Researcher: The target is a DUF4258 domain-containing protein from Archaea: MIINEVSIRNPIKKKLRFKHGINEEEINEVLLNNKPIFKKSRGLYLSIGFKQKYLTIIFSYDKINKMANIITAYPSSKWQINLYKEMKK

The starting antibody Fv, numbered sequentially along each chain, is: VH: QVQLQQSGAELVKPGASVKISCKASGVSYKFYLMNWVKQRPGKGLEWIGQIMPSFGITNYNGKFKGKATLTADKSSSTAYMQLSSLSSEDSAVYFCARAEAGAYTQKMIYWGQGTSVTVSS VL: DIQMTQTTSSLSASLGDRVTISCRASQDIGKSLNWYQQKPDGTVKLLIYYTSKLQSGVPSRFSGSGSGTDYSLTISNLEQEDIATYFCQQDYGAVPTFGGGTKLEIK

The predicted pose of the binder on its target:
Amino acid sequence: MIINEVSIRNPIKKKLRFKHGINEEEINEVLLNNKPIFKKSRGLYLSIGFKQKYLTIIFSYDKINKMANIITAYPSSKWQINLYKEMKK
Amino acid sequence: QVQLQQSGAELVKPGASVKISCKASGVSYKFYLMNWVKQRPGKGLEWIGQIMPSFGITNYNGKFKGKATLTADKSSSTAYMQLSSLSSEDSAVYFCARAEAGAYTQKMIYWGQGTSVTVSS
Amino acid sequence: DIQMTQTTSSLSASLGDRVTISCRASQDIGKSLNWYQQKPDGTVKLLIYYTSKLQSGVPSRFSGSGSGTDYSLTISNLEQEDIATYFCQQDYGAVPTFGGGTKLEIK
């Protein structure tokens, strides 16, 4: 999967920052630069990647613009970190 | 807000399989984890595993791999647990318990009423 | 797996008392500790999550504290409806585990 751009609507940005302590730069770094893993289901993607911490990011994907439209993100749980490590083998 | 209704009690013979259902009703966040928990009479609670229905991702307690199989039907908001090769050790009350993804912890907020499984010889 | 120990399996107290239930983890769990109440009819309810955060709809007489390996649940001004078994549970590790439970009875 190729992601050229990340889009986060303002209400979601506020929620992620105040509820989870996650800013847009962290999401961009994970999705654009840090080779996350992906799981797909019915037009949605769940990704797990590492910056300074493991993040789980759920997004819809615009194939035409190669854009990830962020739905939510949060610090990954231990089992999600283990899933990431297993899929990277 | 969310209510979990489990299928009724099961009386089964050793070696058989059973499938327990857990149906959610009410307004719910679609990125949730359905957990399953075993309680033997007078015993504590054991976590069996969880499924994230939106993505079909499962995570099992290694103790229950090969014993329990977790599935979900998103269209009916129902999660299932199948227990195979039943023995007397499998006689217990089984709970489904729902956690929301993205919370501080994966806390189990909503619990089903429990399903009693009795394996008779 | 992370072992959770509740050394007190049964506890008797009077109405209006302040009761503390202890829970110890086999390793540092970073405050990823939840408390559940199981009523005599078998119904289970989340009380406290992340050590000290009160779940919505839970009376404020319930409180939690702790860090590292040592955690506690405190019930102030004990009421008849608080007759139950109380379980701690960690969700720090890949496999959530529960304490053995502390049954609270009112004399």
């Amino acid at each position: 999967m190729i992601i050229n751009e990340v889009s986060i609507r303002n209400p979601i940005k506020k929620k992620l920052r105040f509820k989870h302590g996650i800013n847009e730069e962290e999401i961009n770094e994970v999705l654009l630069n840090n080779k996350p893993i992906f799981k797909k289901s019915r037009g949605l993607y769940l990704s797990i990647g590492f910056k300074q911490k493991y993040l789980t990011i759920i997004f819809s994907y615009d194939k035409i613009n190669k854009m990830a439209n962020i739905i939510t993100a949060y610090p990954s749980s231990k089992w999600q970190i283990n899933l990431y490590k297993e899929m990277k083998k | 807000q969310v209510q979990l209704q489990q299928s009724g009690a099961e009386l089964v013979k050793p070696g058989a399989s059973v499938k327990i259902s857990c149906k959610a009703s009410g307004v719910s966040y679609k990125f949730y984890l359905m957990n399953w928990v075993k309680q033997r009479p007078g015993k504590g609670l054991e976590w069996i595993g969880q499924i994230m229905p939106s993505f079909g991702i499962t995570n099992y307690n290694g103790k229950f791999k090969g014993k329990a199989t977790l599935t979900a039907d998103k269209s009916s908001s129902t999660a299932y647990m199948q227990l195979s090769s039943l023995s007397s050790e499998d006689s217990a009350v089984y709970f489904c318990a729902r956690a929301e993804a993205g919370a501080y912890t994966q806390k189990m907020i909503y619990w089903g009423q429990g399903t009693s499984v009795t394996v008779s010889s | 797996d992370i072992q959770m120990t509740q050394t007190t399996s049964s506890l008797s107290a009077s109405l209006g008392d302040r009761v503390t239930i202890s829970c110890r983890a086999s390793q540092d769990i970073g405050k990823s500790l939840n408390w559940y109440q199981q009523k005599p009819d078998g119904t289970v309810k989340l009380l406290i999550y992340y050590t000290s955060k009160l779940q919505s709809g839970v009376p404020s007489r319930f409180s939690g504290s702790g860090s590292g390996t040592d955690y506690s649940l405190t019930i102030s001004n004990l009421e008849q409806e608080d007759i139950a078994t109380y379980f701690c549970q960690q969700d720090y590790g890949a496999v959530p585990t529960f304490g053995g439970g502390t049954k609270l009875e009112i004399k």

Modeller: All structures and binding outcomes here are computed, and none has been tested by experiment.

Researcher: The first variant edits the heavy chain's CDR-H3: H:alanine 101 to phenylalanine, H:glycine 102 to glutamate and H:glutamine 106 to tyrosine. H:Ala101 rests against target Tyr74, H:Gly102 grazes target His20 and Tyr74, and H:Gln106 grazes target Ser77 and Trp79. What happens?

Modeller: Predicted affinity is lower, and no reliable pose emerges. Three larger side chains may crowd the loop.

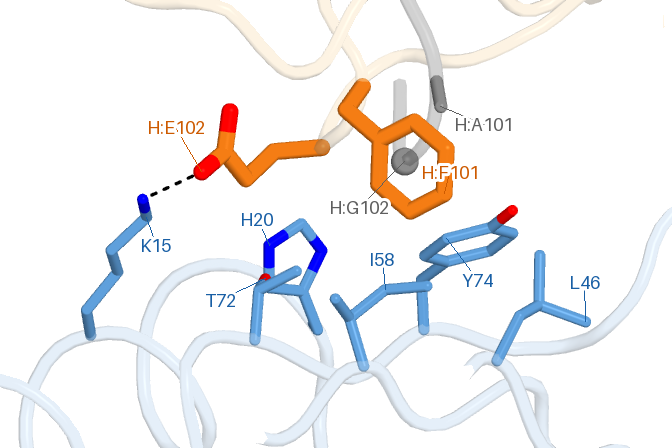
H:alanine 101 to phenylalanine and H:glycine 102 to glutamate near target His20 and Tyr74, with old side chains gray, new ones orange and target residues blue. Each close-up shows one of several predicted models, with close polar atoms joined by dashes; the discussion ignores those that don't recur across predictions.

Researcher: What about H:phenylalanine 55 to isoleucine with H:glycine 102 to arginine? H:Phe55, in CDR-H2, lies against target Ser41, Leu44, Tyr45, Leu46 and Ile58.

Modeller: Predicted affinity is much lower, with no dependable pose. Isoleucine may cover that largely hydrophobic patch less well than a flat ring, though the arginine could also be responsible.

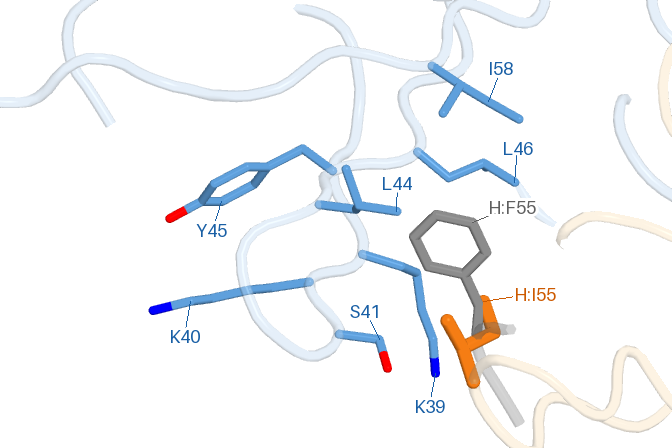
H:phenylalanine 55 to isoleucine, overlaid on the parent's pose, near target Leu44, Leu46 and Ile58.

Researcher: Take H:tyrosine 29 to phenylalanine and H:serine 54 to tyrosine. H:Tyr29, in CDR-H1, brushes target Thr72, while H:Ser54 makes a backbone hydrogen bond to target Ser41.

Modeller: Predicted affinity is higher, so this becomes the parent sequence. H:Tyr54 keeps that bond, packs against target Ser41, Arg42 and Leu44, and hydrogen-bonds to the Arg42 backbone. H:Phe29 makes no lasting contact, so the added ring at 54 is the likelier contributor.

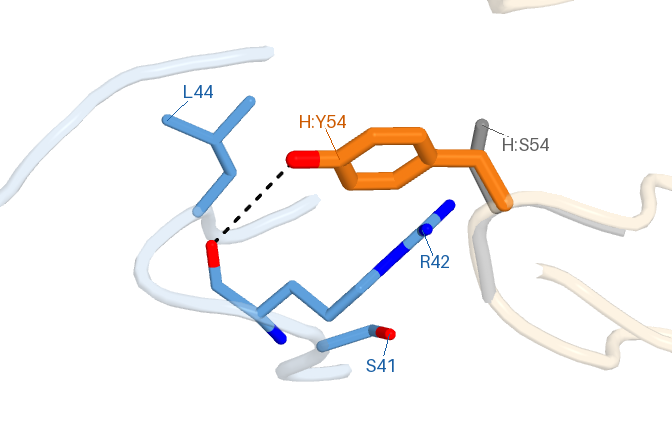
H:serine 54 to tyrosine beside target Ser41, Arg42 and Leu44.

Researcher: How do H:lysine 30 to leucine, H:phenylalanine 31 to histidine and H:isoleucine 109 to aspartate fare? Only H:Phe31 has steady contacts, with target Leu44, Ile58, Ile71 and Thr72.

Modeller: They give lower predicted affinity. H:His31 retains only Thr72, and H:Asp109 stays off the target. H:Leu30 reaches target Leu44, H:Leu33 packs against target Trp79, and H:Glu100 forms a salt bridge with target Lys19. Those gains apparently cannot offset a more polar ring losing three hydrophobic partners.

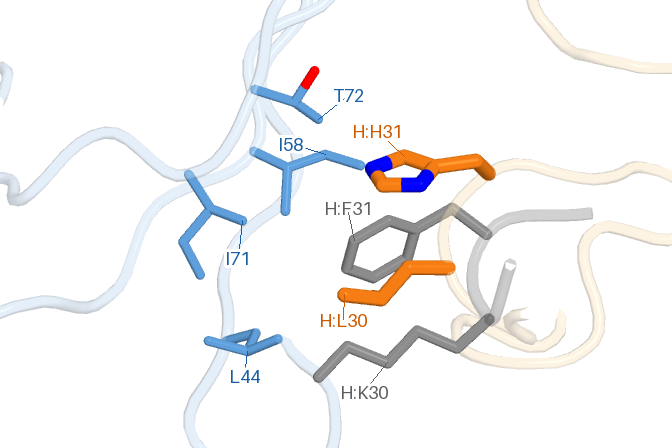
H:phenylalanine 31 to histidine and H:lysine 30 to leucine near target Leu44, Ile58, Ile71 and Thr72.

Researcher: Consider H:glutamine 50 to aspartate, H:tyrosine 54 to serine and H:alanine 103 to methionine. H:Gln50 packs against and hydrogen-bonds to target Trp79, H:Tyr54 covers target Ser41, Arg42 and Leu44, and H:Ala103 meets target Pro75.

Modeller: Predicted affinity is far lower and the pose is uncertain. Serine gives up the ring's packing, but the starting design docks with serine there, so the other edits probably contribute.

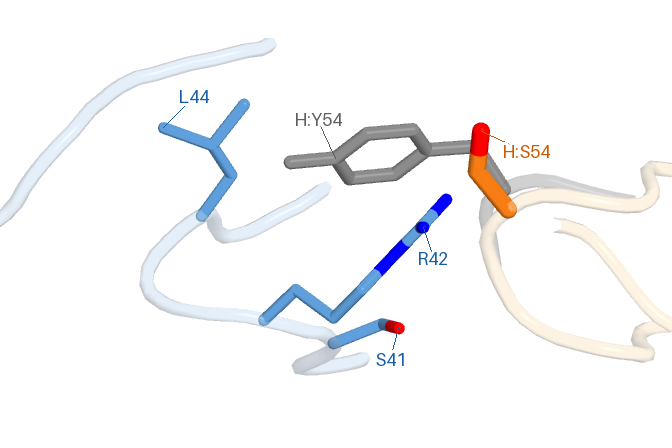
H:tyrosine 54 to serine, overlaid on the parent's pose, beside target Ser41, Arg42 and Leu44.

Researcher: And H:glutamine 50 to tyrosine, H:tyrosine 54 to glutamate and H:phenylalanine 55 to tryptophan? The first two have those same contacts, and H:Phe55 now also touches target Lys40.

Modeller: Much lower predicted affinity results, without a trustworthy pose. Tryptophan may not fit where phenylalanine does, and any attraction between glutamate and target Arg42 does not rescue the combination.

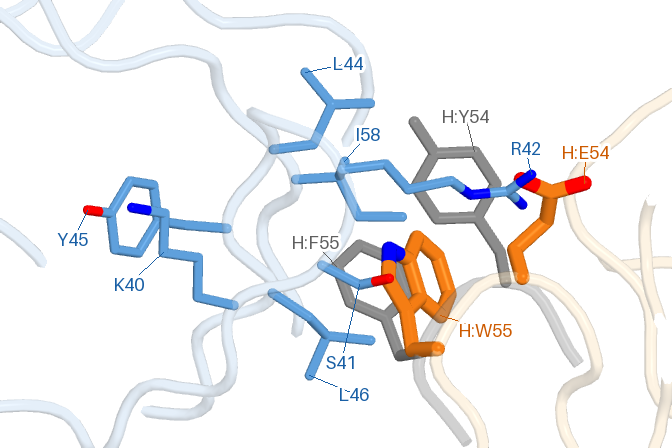
H:phenylalanine 55 to tryptophan and H:tyrosine 54 to glutamate, overlaid on the parent's pose, near target Arg42, Leu44 and Leu46.

Researcher: Next are H:leucine 33 to aspartate and H:isoleucine 57 to leucine. H:Leu33 skims target Trp79, and H:Ile57 sits against target Lys39, Leu46 and Trp79.

Modeller: This pair has higher predicted affinity and becomes the parent sequence. H:Asp33 packs against Trp79 and hydrogen-bonds to it, while H:Gln50 loses its own bond. H:Leu57 keeps all three partners. H:Phe29 gains target Thr72, H:Phe55 gains Lys39, and framework H:Lys74 makes a backbone hydrogen bond with target Arg42. Aspartate may suit the indole NH, or leucine may let the loop settle better.

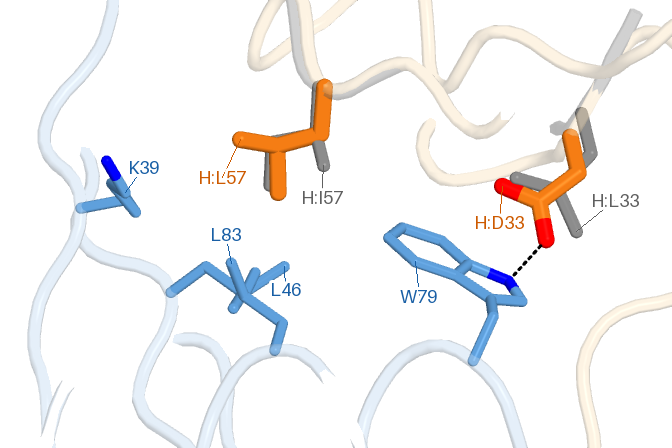
H:isoleucine 57 to leucine and H:leucine 33 to aspartate near target Lys39, Leu46 and Trp79.

Researcher: What of H:leucine 57 to histidine with H:asparagine 59 to serine? Both residues pack against target Trp79, and H:Leu57 also against Lys39 and Leu46.

Modeller: The model gives far lower affinity and no reliable pose. A more polar residue at 57 and a shorter one at 59 probably cover the tryptophan less well.

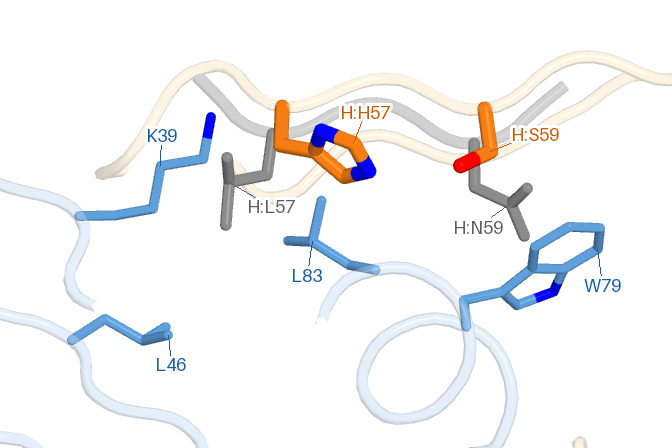
H:leucine 57 to histidine and H:asparagine 59 to serine near target Lys39, Leu46, Trp79 and Leu83.

Researcher: Suppose H:methionine 52 to aspartate joins the light-chain edit L:alanine 94 to isoleucine. H:Met52 contacts target Leu46, and L:Ala94, in CDR-L3, grazes target Lys78 and Asn82.

Modeller: Predicted affinity is much lower. L:Ile94 packs against target Lys78, Trp79 and Asn82, but H:Asp52 hardly reaches Leu46. The H:Phe29 contact and the H:Lys74 bond to Arg42 also go. Placing a charge beside a hydrophobic patch is the likely cost.

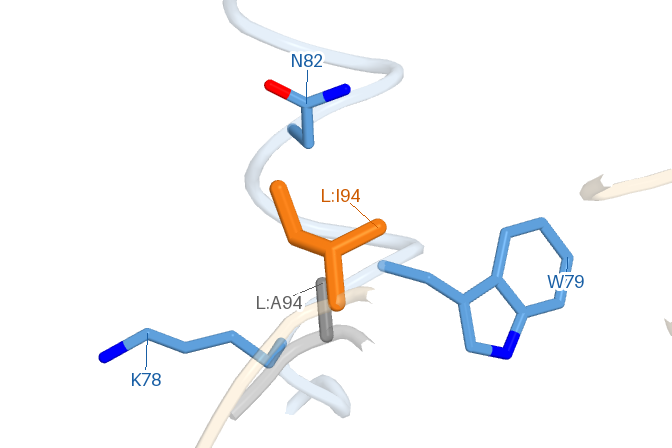
L:alanine 94 to isoleucine beside target Lys78, Trp79 and Asn82.

Researcher: How about H:phenylalanine 29 to tryptophan and H:phenylalanine 55 to tyrosine? The first touches target Thr72, and the second the patch around target Leu44, Leu46 and Ile58.

Modeller: No convincing pose forms, and predicted affinity is far lower. The patch may lack room for a hydroxyl, or tryptophan may distort CDR-H1.

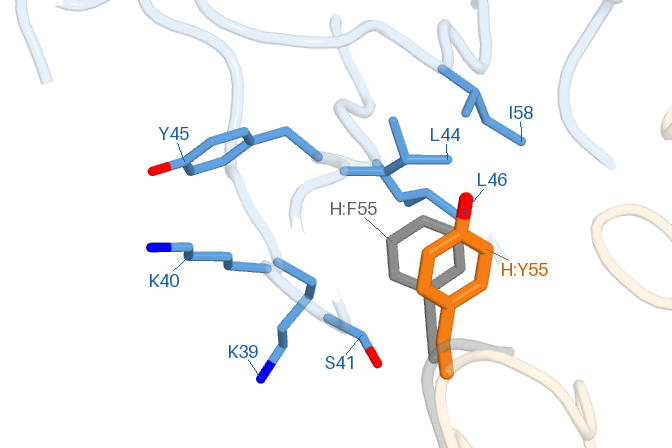
H:phenylalanine 55 to tyrosine, overlaid on the parent's pose, near target Leu44, Leu46 and Ile58.

Researcher: Another variant has H:phenylalanine 29 to threonine, at the contact with target Thr72, and H:glutamine 106 to valine, where glutamine brushes target Trp79.

Modeller: Its predicted affinity is much lower, and its pose is unresolved. Such modest contacts do not explain that, though the ring at 29 might support its loop.

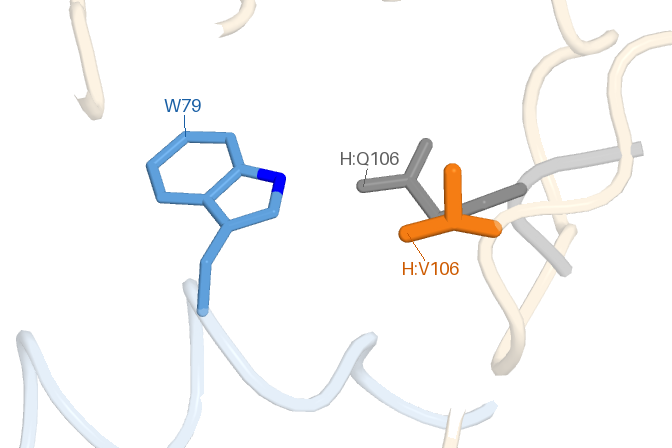
H:glutamine 106 to valine near target Trp79.

Researcher: What follows from H:phenylalanine 55 to valine and L:tyrosine 92 to lysine? H:Phe55 covers the hydrophobic patch, while L:Tyr92 just reaches target Lys78.

Modeller: Far lower predicted affinity, with no credible pose. Valine probably leaves the patch underfilled, and the new lysine could repel Lys78.

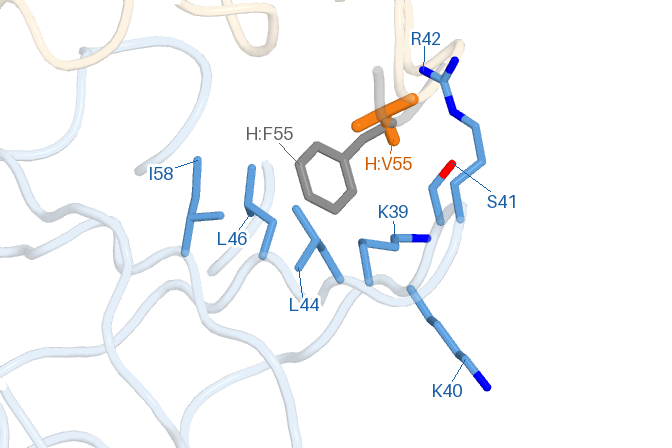
H:phenylalanine 55 to valine, overlaid on the parent's pose, near target Leu44, Leu46 and Ile58.

Researcher: Now combine H:methionine 52 to aspartate, H:phenylalanine 55 to isoleucine and H:alanine 103 to leucine. The first two share target Leu46, and H:Ala103 skims target Pro75.

Modeller: Predicted affinity is much lower, and docking is uncertain. Changing two of Leu46's hydrophobic partners together plausibly undermines the interface.

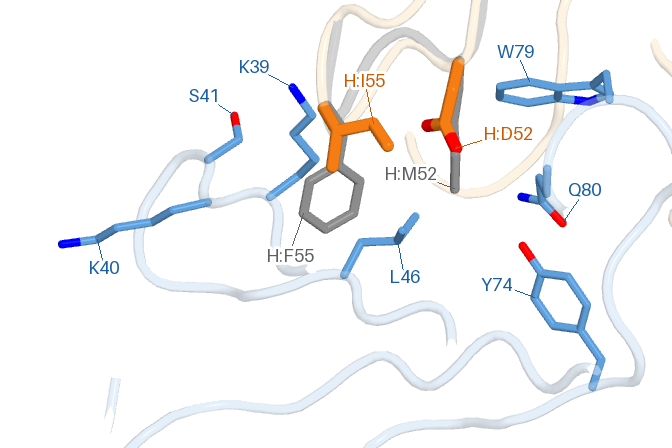
H:phenylalanine 55 to isoleucine and H:methionine 52 to aspartate, overlaid on the parent's pose, near target Ser41, Leu46 and Trp79.

Researcher: Take H:proline 53 to isoleucine, H:leucine 57 to glutamate and L:glycine 93 to proline. H:Pro53 grazes target Arg42, L:Gly93 grazes target Lys78, and H:Leu57 meets target Lys39, Leu46 and Trp79.

Modeller: These give far lower predicted affinity and no dependable pose. Despite nearby Lys39, position 57 seems to favor a nonpolar residue. Removing one proline and adding another may also reshape both loops.

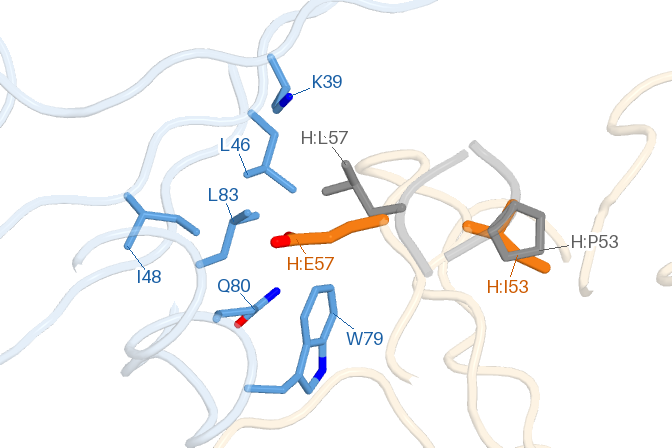
H:leucine 57 to glutamate and H:proline 53 to isoleucine, overlaid on the parent's pose, near target Lys39, Leu46 and Trp79.

Researcher: What about H:phenylalanine 29 to tyrosine, H:asparagine 59 to valine and H:glycine 102 to methionine? H:Phe29 touches target Thr72, H:Asn59 target Trp79, and H:Gly102 lightly meets target His20, Tyr74 and Pro75.

Modeller: Computed affinity is much lower, without a reliable pose. The starting design tolerates tyrosine at 29, so suspicion falls on the other two. Every replacement at 102 accompanies a loss, perhaps because space is tight.

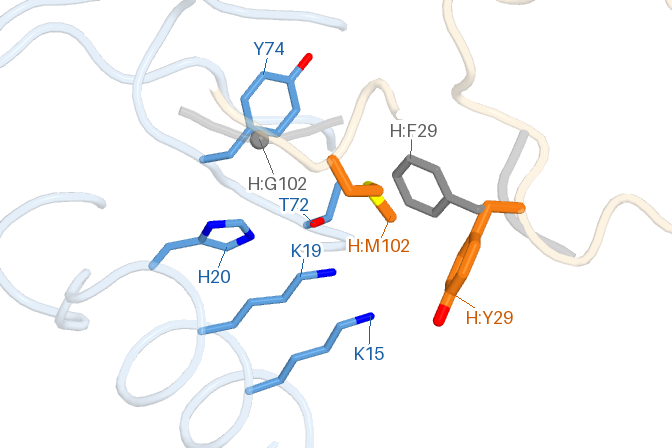
H:glycine 102 to methionine and H:phenylalanine 29 to tyrosine, overlaid on the parent's pose, near target His20, Thr72 and Tyr74.

Researcher: Consider H:alanine 99 to serine, L:aspartate 91 to glycine and L:tyrosine 92 to valine. The first two have no steady target contact, and L:Tyr92 only brushes target Lys78.

Modeller: Predicted affinity is higher, making this the parent sequence. The edited residues gain no contacts, but L:Ala94 now packs against target Lys78 and Trp79, and H:Leu57 reaches target Leu83. The H:Phe29 contact disappears, as do the hydrogen bonds from H:Asp33 to Trp79 and H:Lys74 to Arg42. The benefit seems indirect, perhaps through loops settling closer to the Trp79 helix.

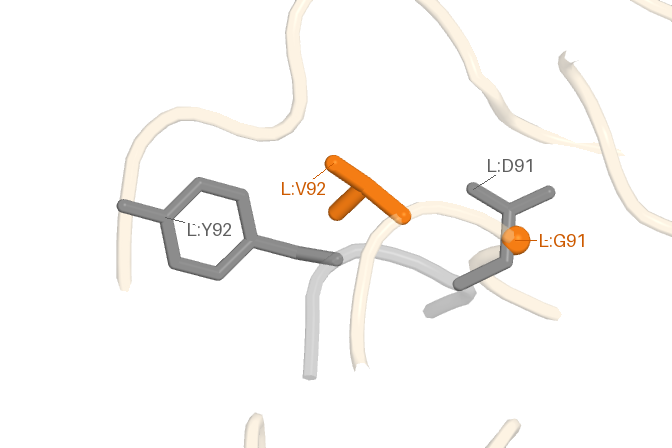
L:tyrosine 92 to valine and L:aspartate 91 to glycine, with no target residue close enough to draw.

Researcher: And H:tyrosine 54 to phenylalanine with H:alanine 101 to serine? H:Tyr54 packs against target Ser41, Arg42 and Leu44 and hydrogen-bonds to the first two, while H:Ala101 touches target Tyr74.

Modeller: Predicted affinity is about unchanged, so the parent sequence stays. H:Phe54 loses only the bond to the Arg42 backbone, and H:Ser101 still meets Tyr74. The ring at 54 appears to matter more than its hydroxyl.

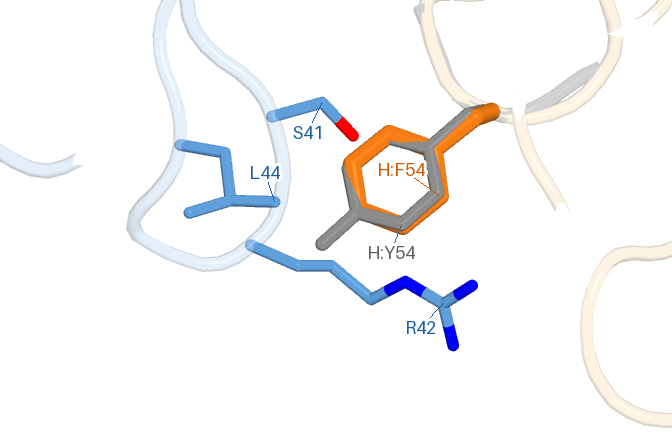
H:tyrosine 54 to phenylalanine beside target Ser41, Arg42 and Leu44.

Researcher: Which design is best overall?

Modeller: The one carrying H:Phe29, H:Asp33, H:Tyr54, H:Leu57, H:Ser99, L:Gly91 and L:Val92. Its interface is confidently modelled, and its predicted affinity is far higher than at the start: VH: QVQLQQSGAELVKPGASVKISCKASGVSFKFYDMNWVKQRPGKGLEWIGQIMPYFGLTNYNGKFKGKATLTADKSSSTAYMQLSSLSSEDSAVYFCARSEAGAYTQKMIYWGQGTSVTVSS VL: DIQMTQTTSSLSASLGDRVTISCRASQDIGKSLNWYQQKPDGTVKLLIYYTSKLQSGVPSRFSGSGSGTDYSLTISNLEQEDIATYFCQQGVGAVPTFGGGTKLEIK

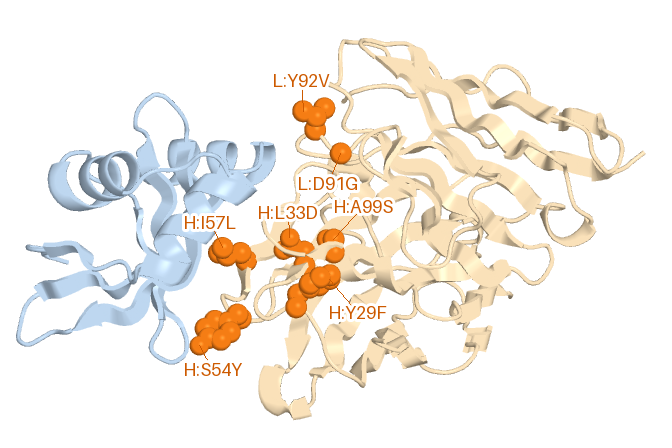
The final complex, with the target pale blue, the binder pale orange and side chains that differ from the start as orange spheres.

Researcher: What does this target want from a binder?

Modeller: The predictions favor hydrophobic cover for the target's strand residues Leu44, Leu46 and Ile58, supplied by H:Phe31, H:Met52 and H:Phe55, plus an aromatic ring at H:54 against Ser41 and Arg42. Around the helical Trp79, they favor an aliphatic residue at H:57, supported by H:Gln50, H:Asn59 and L:Ala94. A small residue at H:101 suits target Tyr74, and H:Glu100 pairs with target Lys19.

They disfavor replacing H:Phe55, even with other aromatics, putting polar or charged residues at H:31, H:52 or H:57, and adding bulk at H:101 to H:103. Because every variant combines edits, these single-position preferences remain inferences.